Q: The target is a PRD domain-containing protein from Clostridia: MKDNVVNRIDLLVQGSVIDFDTGEAIKKIDKELIVNHKICTEDEHYEMFITHLAMSVKRLKEGEKLELTIDEELFNEVKNCPNYYRALDILQNIENIIEIKLPESEKRFVLLHLCNLLERGKST

The starting minibinder is: RRSRRSKREILREIYEQADKLIEILVKEEDEELRKEIVYALDYIFAAFKIVSFIDDDDEANEIADDVEELYDDVIAEVEAFRRQ

The predicted pose of the binder on its target:
């Protein structure tokens, strides 16, 4: 049971950083990633991914945009990752759960981090 | 600037800085300060992802220095606000 991530999500809701519906959607994504994609959830990389995703959803609901983006050269490296197409599939599942299509800048960061998470899960 | 750090050290530092700002954010009631903390967190999250992906230690250290400067500025502002 991954109490640290769920506790972090609940803290964000209690502090009014994200709303209740966002908190529930992120908990559903957390379960999906563990059960169906077998992502390792025991380190700070996963916690940072989930927390960032929660706050990104809040930002998008408020109509705000991330001003940072990954340039074309770096994103070309992301597209060449061994797990890139698994990352795309996971991203689609995330978008279905949150019912939001992520803008390109957000998508690039999510795909980059998913590729990292998938590679870390295979390090044995 | 600090001495050159390993990628692992940089990622741990950025994680700890994000964790600290989140703890402050969830307790902060001033809307303008909350917005500044959220802006800083967006930068810090992006920096974490980029550093975790790239292999260039010099670039990773430059990013870490930028994050530390932003973090220190936000912490100083929080402390100044609480002394009022």
């Amino acid at each position: 049971m991954k109490d640290n991530v769920v506790n972090r999500i609940d803290l964000l809701v209690q502090g009014s950083v994200i709303d209740f519906d966002t908190g529930e959607a992120i908990k559903k994504i957390d379960k999906e990633l563990i059960v169906n994609h077998k992502i390792c959830t025991e380190d700070e990389h996963y916690e940072m991914f989930i927390t960032h995703l929660a706050m990104s959803v809040k930002r998008l609901k408020e109509g705000e945009k991330l001003e940072l983006t990954i340039d074309e050269e770096l994103f070309n490296e992301v597209k060449n990752c061994p797990n890139y197409y698994r990352a795309l599939d996971i991203l689609q599942n995330i978008e279905n759960i949150i019912e939001i299509k992520l803008p390109e800048s957000e998508k690039r960061f999510v795909l980059l981090h998913l590729c990292n998470l998938l590679e870390r899960g295979k390090s044995t | 600037r600090r001495s050159r750090r390993s990628k692992r050290e940089i990622l741990r530092e950025i994680y700890e800085q994000a964790d600290k700002l989140i703890e402050i954010l969830v307790k902060e009631e001033d809307e303008e300060l909350r917005k500044e903390i959220v802006y800083a967190l967006d930068y810090i999250f992006a920096a974490f992802k980029i550093v975790s992906f790239i292999d260039d230690d010099d670039e990773a250290n430059e990013i870490a220095d930028d994050v530390e400067e932003l973090y220190d500025d936000v912490i100083a502002e929080v402390e100044a606000f609480r002394r009022q």

All structures and binding effects here are predicted, not measured.

Do the binder edits Val38Ile and Asp55Asn reduce how well it holds onto the target?

A: No, the predicted hold is about the same, so the starting design remains the running best. In the binder's second helix, Ile38 rests against target Met55 just as valine does, finding no new partner for its extra carbon. Binder position 55 lies in a loop with no steady target contact.

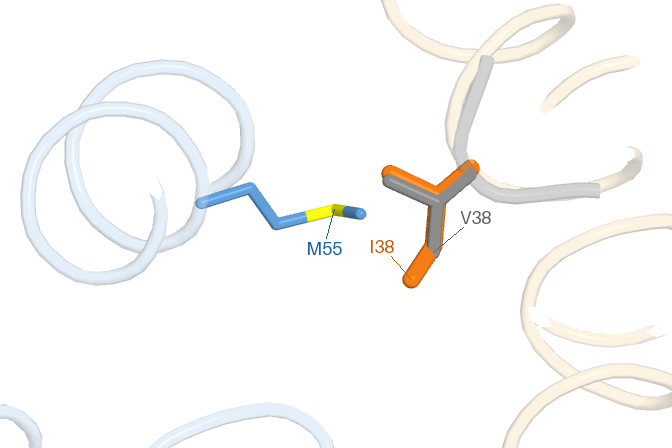
Val38Ile beside target Met55, with the old side chain gray, the new one orange and the target's residues blue. Throughout, dashed lines are the polar contacts of just the one model drawn; the discussion ignores those that don't recur across predictions.

Q: Tell me if Tyr43Val with Phe45Leu compromises binding.

A: It doesn't; predicted binding strengthens, and this variant becomes the running best. Both second-helix positions keep their partners: Val43 meets target Leu68, and Leu45 sits among target Met48, Thr51, His52 and Met55. Smaller aliphatic side chains may fit here more easily than aromatic rings, though neither edit can be credited alone.

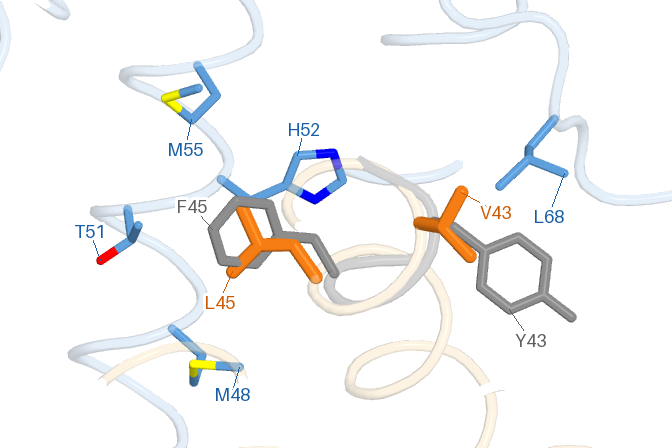
Phe45Leu and Tyr43Val with target Met48, Thr51, His52, Met55 and Leu68.

Q: Lys49Glu and Phe53Trp: keep or toss, binding-wise?

A: Either. Predicted binding hardly moves, so the running best stands. In the second helix, Glu49 gives up lysine's hydrogen bond to target His52, still bonds to His113 and adds Asn116. Trp53 covers much the same target patch as phenylalanine, including Leu74, Val78 and Leu112, and hydrogen-bonds to Glu77. The new bonds bring no net benefit.

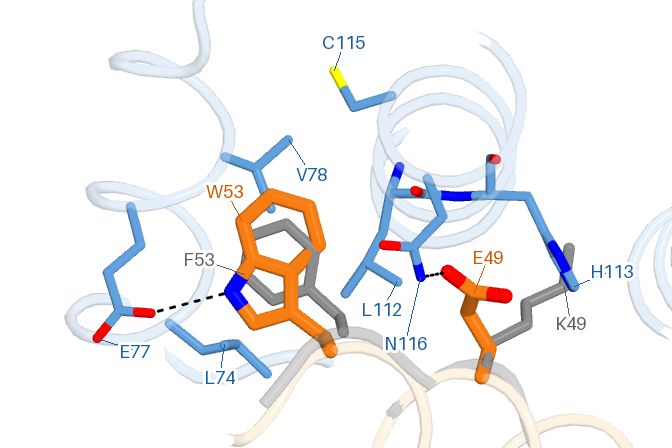
Phe53Trp and Lys49Glu with target Leu74, Glu77, Val78, Leu112, His113 and Asn116.

Q: Do Ile22Gln and Val26Asn loosen the binder's hold?

A: Yes, the predicted hold is far weaker, and both edits are dropped. In the running best's first helix, Ile22 lies against target Arg8, and Val26 against target Leu11, Leu12 and Gly15. The variant cannot be placed reliably on the target, so its contacts are unknown. Polar amides probably suit this largely nonpolar patch poorly, since burying them costs hydrogen bonds to water.

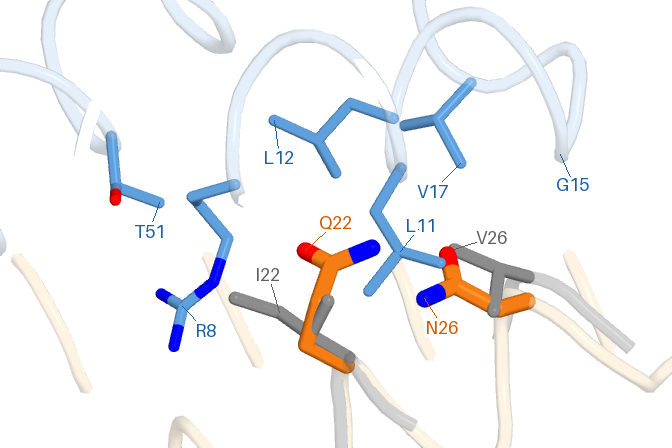
Val26Asn and Ile22Gln, laid onto the earlier design's pose, with target Arg8, Leu11, Leu12 and Gly15.

Q: Tell me if Asp42Val with Leu45Phe compromises binding.

A: Yes, modelled binding is compromised, so the running best keeps Asp42 and Leu45. Val42 touches target Arg59 and Leu66 but cannot form aspartate's salt bridge with that arginine. Phe45 brings the ring back among the same target residues that leucine meets. The lost charge pair, the added bulk or both could be responsible.

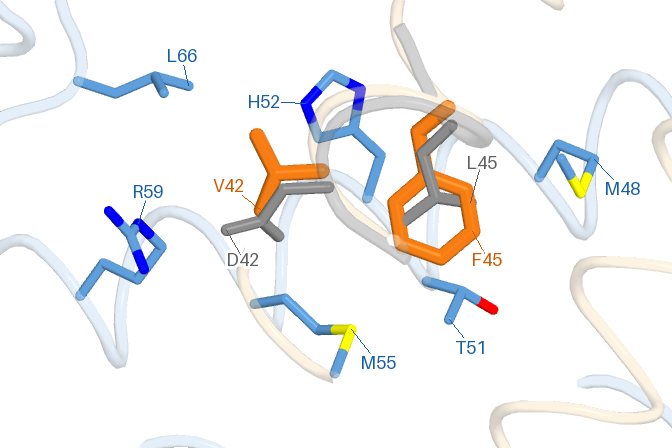
Leu45Phe and Asp42Val with target Met48, Thr51, His52, Met55, Arg59 and Leu66.

Q: Leu25Pro and Lys49Arg: keep or toss?

A: Toss; predicted binding is far worse. Pro25 loses leucine's contact with target Val17, and neighbouring binder Val26 slips off target Leu11 and Gly15. Arg49 preserves lysine's hydrogen bonds to target His52 and His113. That makes proline the likelier cause: lacking a backbone amide hydrogen, it may distort this stretch of the first helix. The paired edits leave that unproven.

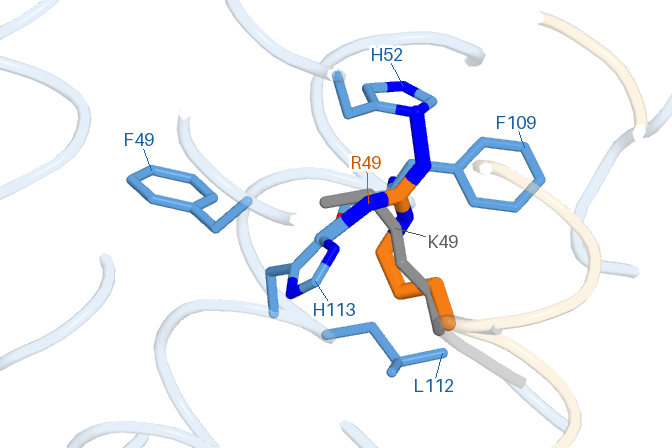
Lys49Arg with target Phe49, His52, Phe109, Leu112 and His113.

Q: Do Lys49Ala and Ser52Ala reduce the hold on the target?

A: No, the predicted hold becomes firmer, and this variant is the new running best. Ala49 gives up lysine's hydrogen bonds to target His52 and His113, nestles against Leu112 and His113, and bonds through its backbone to target Asn116. Ala52 loses serine's bond to that asparagine and only grazes the target, while binder Ile50 gains contact with target Leu74. Together, the small, helix-favoring alanines may let the second helix settle more snugly.

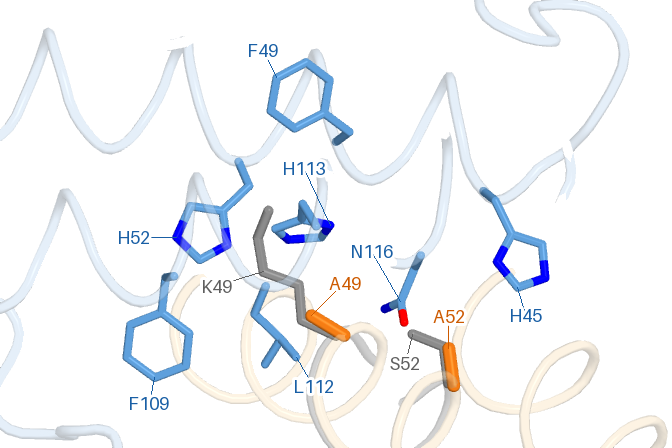
Lys49Ala and Ser52Ala with target His45, His52, Phe109, Leu112, His113 and Asn116.

Q: Tell me if Arg2His with Glu31Pro compromises binding.

A: No, binding is predicted to stay intact, though neither edit is carried forward. Binder position 2 is in the opening loop and position 31 is early in the second helix. Neither has a steady target contact before or after, which probably explains the indifference.

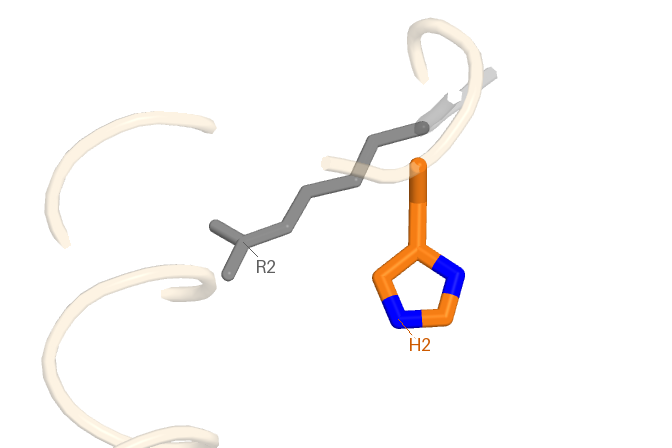
Arg2His, with no target residue near enough to be drawn.

Q: Leu41Ala and Ile50Val: keep or toss, binding-wise?

A: Either. Computed binding is about the same, and the running best stays. Shortening these second-helix side chains takes position 41 off target Met55 and position 50 off target Phe109, although Val50 still reaches target Leu74. The lost contacts appear dispensable in this setting.

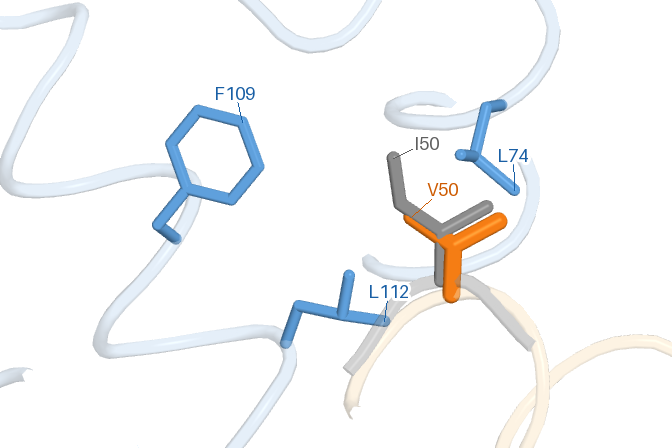
Ile50Val with target Leu74, Phe109 and Leu112.

Q: Do Val38Glu and Arg82Leu weaken the hold?

A: No, the expected hold is essentially unaffected, and neither edit is kept. Glu38 trades valine's contact with target Met55 for a salt bridge with target Lys58, but also approaches target Glu64, so attraction and repulsion may cancel. Position 82, in the binder's third helix, has no lasting contact with the target.

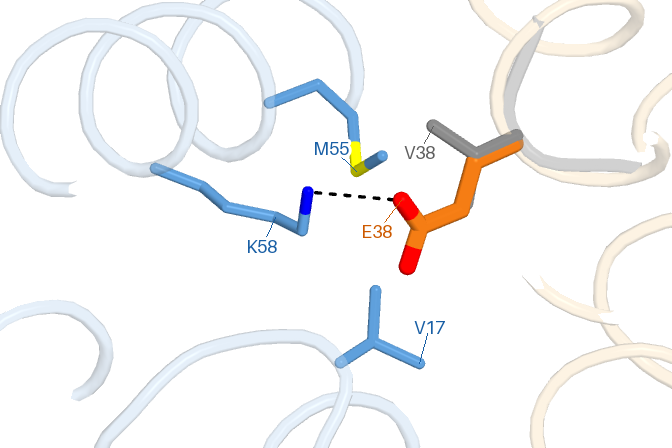
Val38Glu with target Val17, Met55 and Lys58.

Q: Tell me if Val38Glu compromises binding when paired with Ala46Ser.

A: No, predicted binding is intact, with no gain to carry forward. Here Glu38 retains target Met55 while again lying near both Lys58 and Glu64, and binder Lys35 gains a salt bridge with that target glutamate. Ser46, in the second helix, leans on target Phe109 as alanine does, suggesting room for a small hydroxyl group.

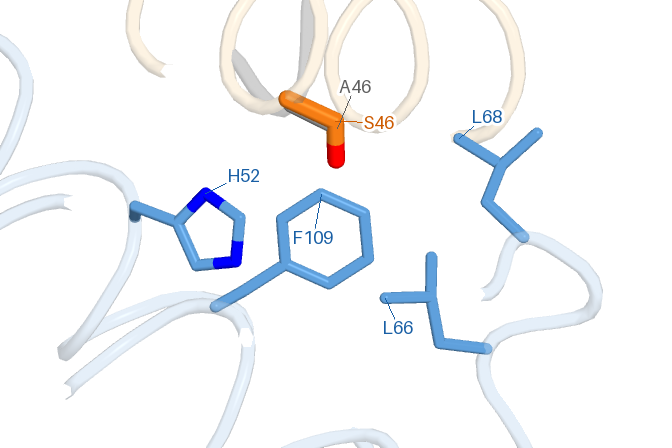
Ala46Ser with target His52, Leu66, Leu68 and Phe109.

Q: Glu9Gln and Glu36Leu: keep or toss?

A: Either. Modelled binding is much the same, so the running best is unchanged. The edits remove a negative charge from each of the binder's first two helices, at positions that do not steadily engage the target in either form.

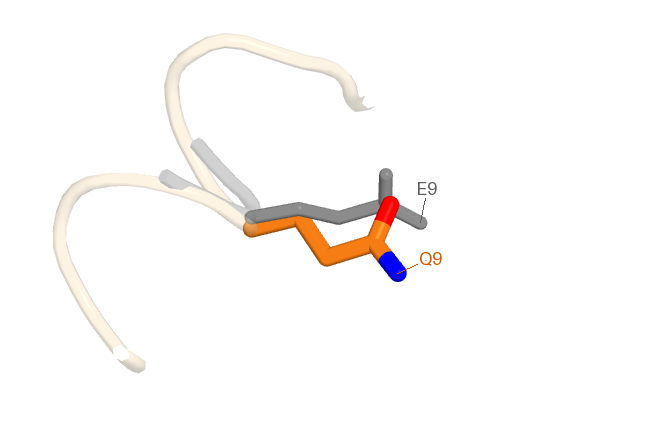
Glu9Gln, with no target residue within drawing range.

Q: Does Val38Glu with Ala64Gly reduce the hold?

A: No, the predicted hold is about level, and the variant is set aside. Glu38 again touches target Met55 and pairs with Lys58, now near target Glu62 and Glu64. Binder Lys35 bridges to both glutamates but comes close to target Lys58. On this mixed-charge surface, each attraction seems to bring a repulsion. Binder position 64, in the third helix, stays off the interface.

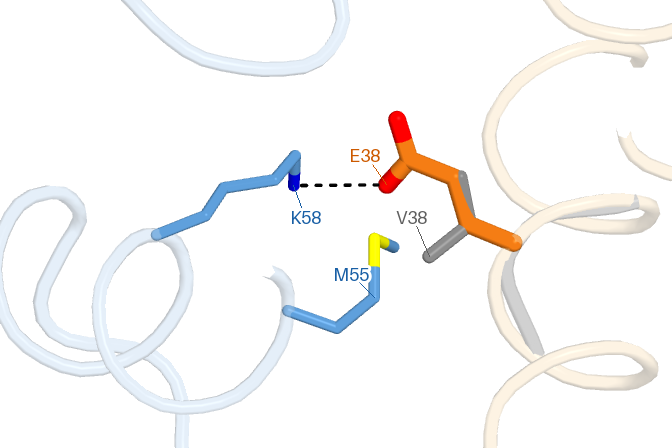
Val38Glu with target Met55 and Lys58.

Q: Tell me if Ile50Arg with Ala52Leu compromises binding.

A: No, computed binding holds steady, and so does the running best. Arg50 keeps target Leu74 but loses Phe109, while Leu52 reaches target Leu112 and Asn116, engaging more than alanine does. Contacts shift along the second helix, and binder Ala49 loses its backbone bond to target Asn116. The gains and losses may offset each other.

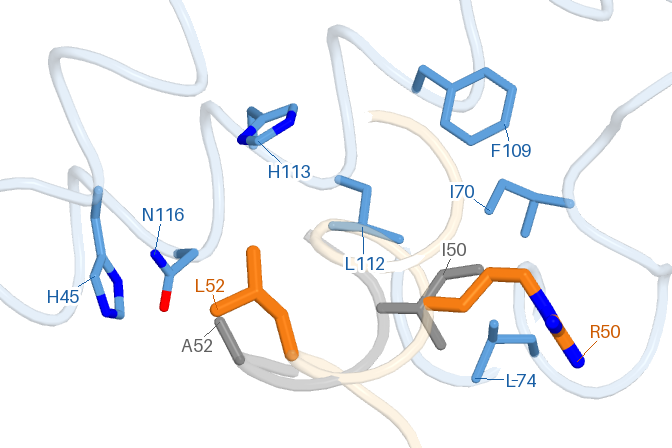
Ile50Arg and Ala52Leu with target His45, Leu74, Phe109, Leu112 and Asn116.

Q: Arg12Asn and Arg34Glu: keep or toss, binding-wise?

A: Either. Predicted binding is little changed, so both arginines stay. Arg12, in the binder's first helix, only brushes target Glu44, and asparagine makes no steady contact. In the second helix, Glu34 loses arginine's hydrogen bonds to the backbone of target Gly15 and Ser16. Those bonds may be worth little, or new packing by binder Asp42 and Leu45 may compensate.

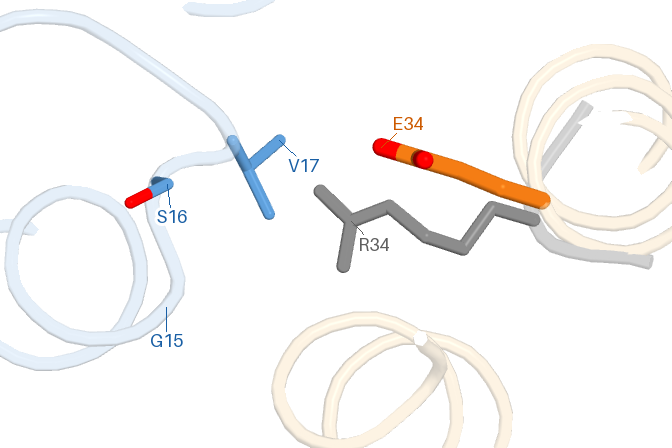
Arg34Glu with target Gly15, Ser16 and Val17.

Q: Do Asp19Tyr and Ala46Val loosen the hold?

A: No, the modelled hold is about the same, and neither edit is adopted. In the first helix, Tyr19 forfeits aspartate's salt bridge with target Arg8 and scarcely meets that residue. Val46 keeps target Phe109 and adds Leu68, while binder Ile50 loses Phe109. Extra nonpolar contact might balance the missing salt bridge, or both changes might matter little.

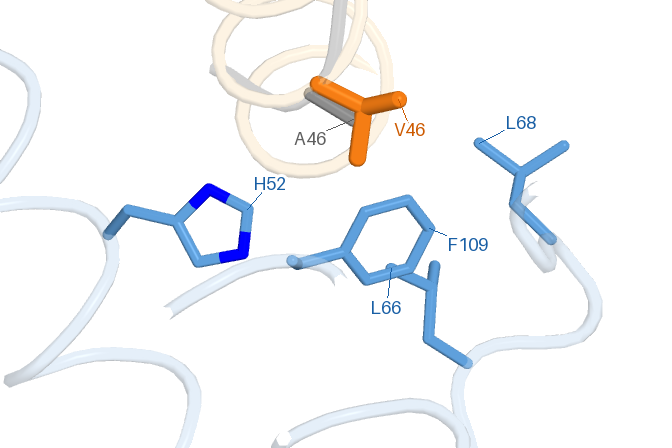
Ala46Val with target His52, Leu66, Leu68 and Phe109.

Q: Tell me if Tyr15Arg with Ala46Pro compromises binding.

A: No, predicted binding is intact but no better, so the running best stands. In the first helix, Arg15 still lies along target Glu44 and Met48 but loses tyrosine's packing and hydrogen bond with Glu47. Pro46 keeps target Phe109 and adds His52, Leu66 and Leu68. Proline usually strains a helix, and the contacts do not settle why it is tolerated here.

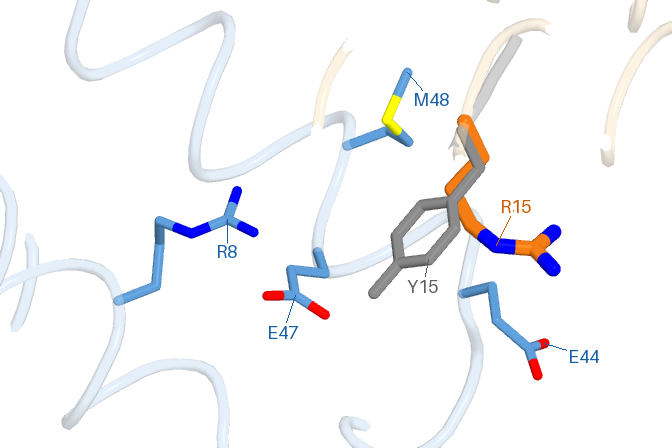
Tyr15Arg with target Arg8, Glu44, Glu47 and Met48.

Q: Which design is best overall?

A: The one carrying Tyr43Val, Phe45Leu, Lys49Ala and Ser52Ala, predicted to bind far better than the start, with a confidently modelled interface: RRSRRSKREILREIYEQADKLIEILVKEEDEELRKEIVYALDVILAAFAIVAFIDDDDEANEIADDVEELYDDVIAEVEAFRRQ

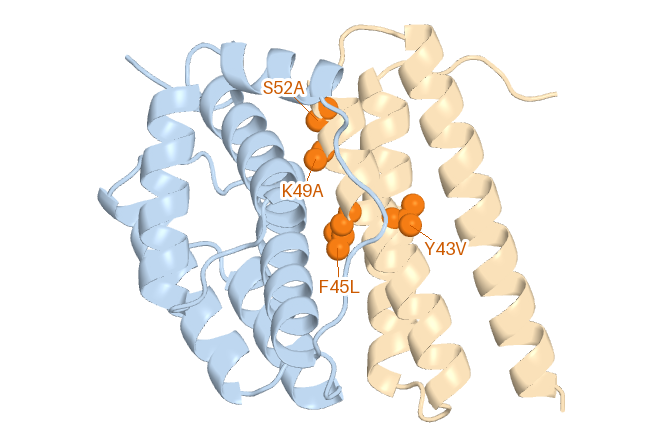
The whole final complex, with the target pale blue, the binder pale orange and side chains that differ from the start as orange spheres.

Q: What does this target want from a binder?

A: The predictions favor a mostly nonpolar face across two helices. On the first, binder Ile22, Leu25 and Val26 cover target Arg8, Leu11, Leu12, Gly15 and Val17. On the second, they favor modest aliphatic side chains: binder Val43 against target Leu68, and binder Leu45 against target Met48, Thr51 and His52. Alanines at binder positions 49 and 52 are favored as a pair near target Asn116. Binder Asp42 complements target Arg59, and an aromatic ring at binder position 53 covers target Leu74, Val78 and Leu112.

Binder positions 38, 46 and 50 tolerate varied side chains, and extra salt bridges around target Lys58 bring no predicted gain. Because the edits come in pairs, individual blame is uncertain, but the predictions advise against polar amides at binder positions 22 and 26, proline at 25, and losing the acid at 42 while restoring a ring at 45.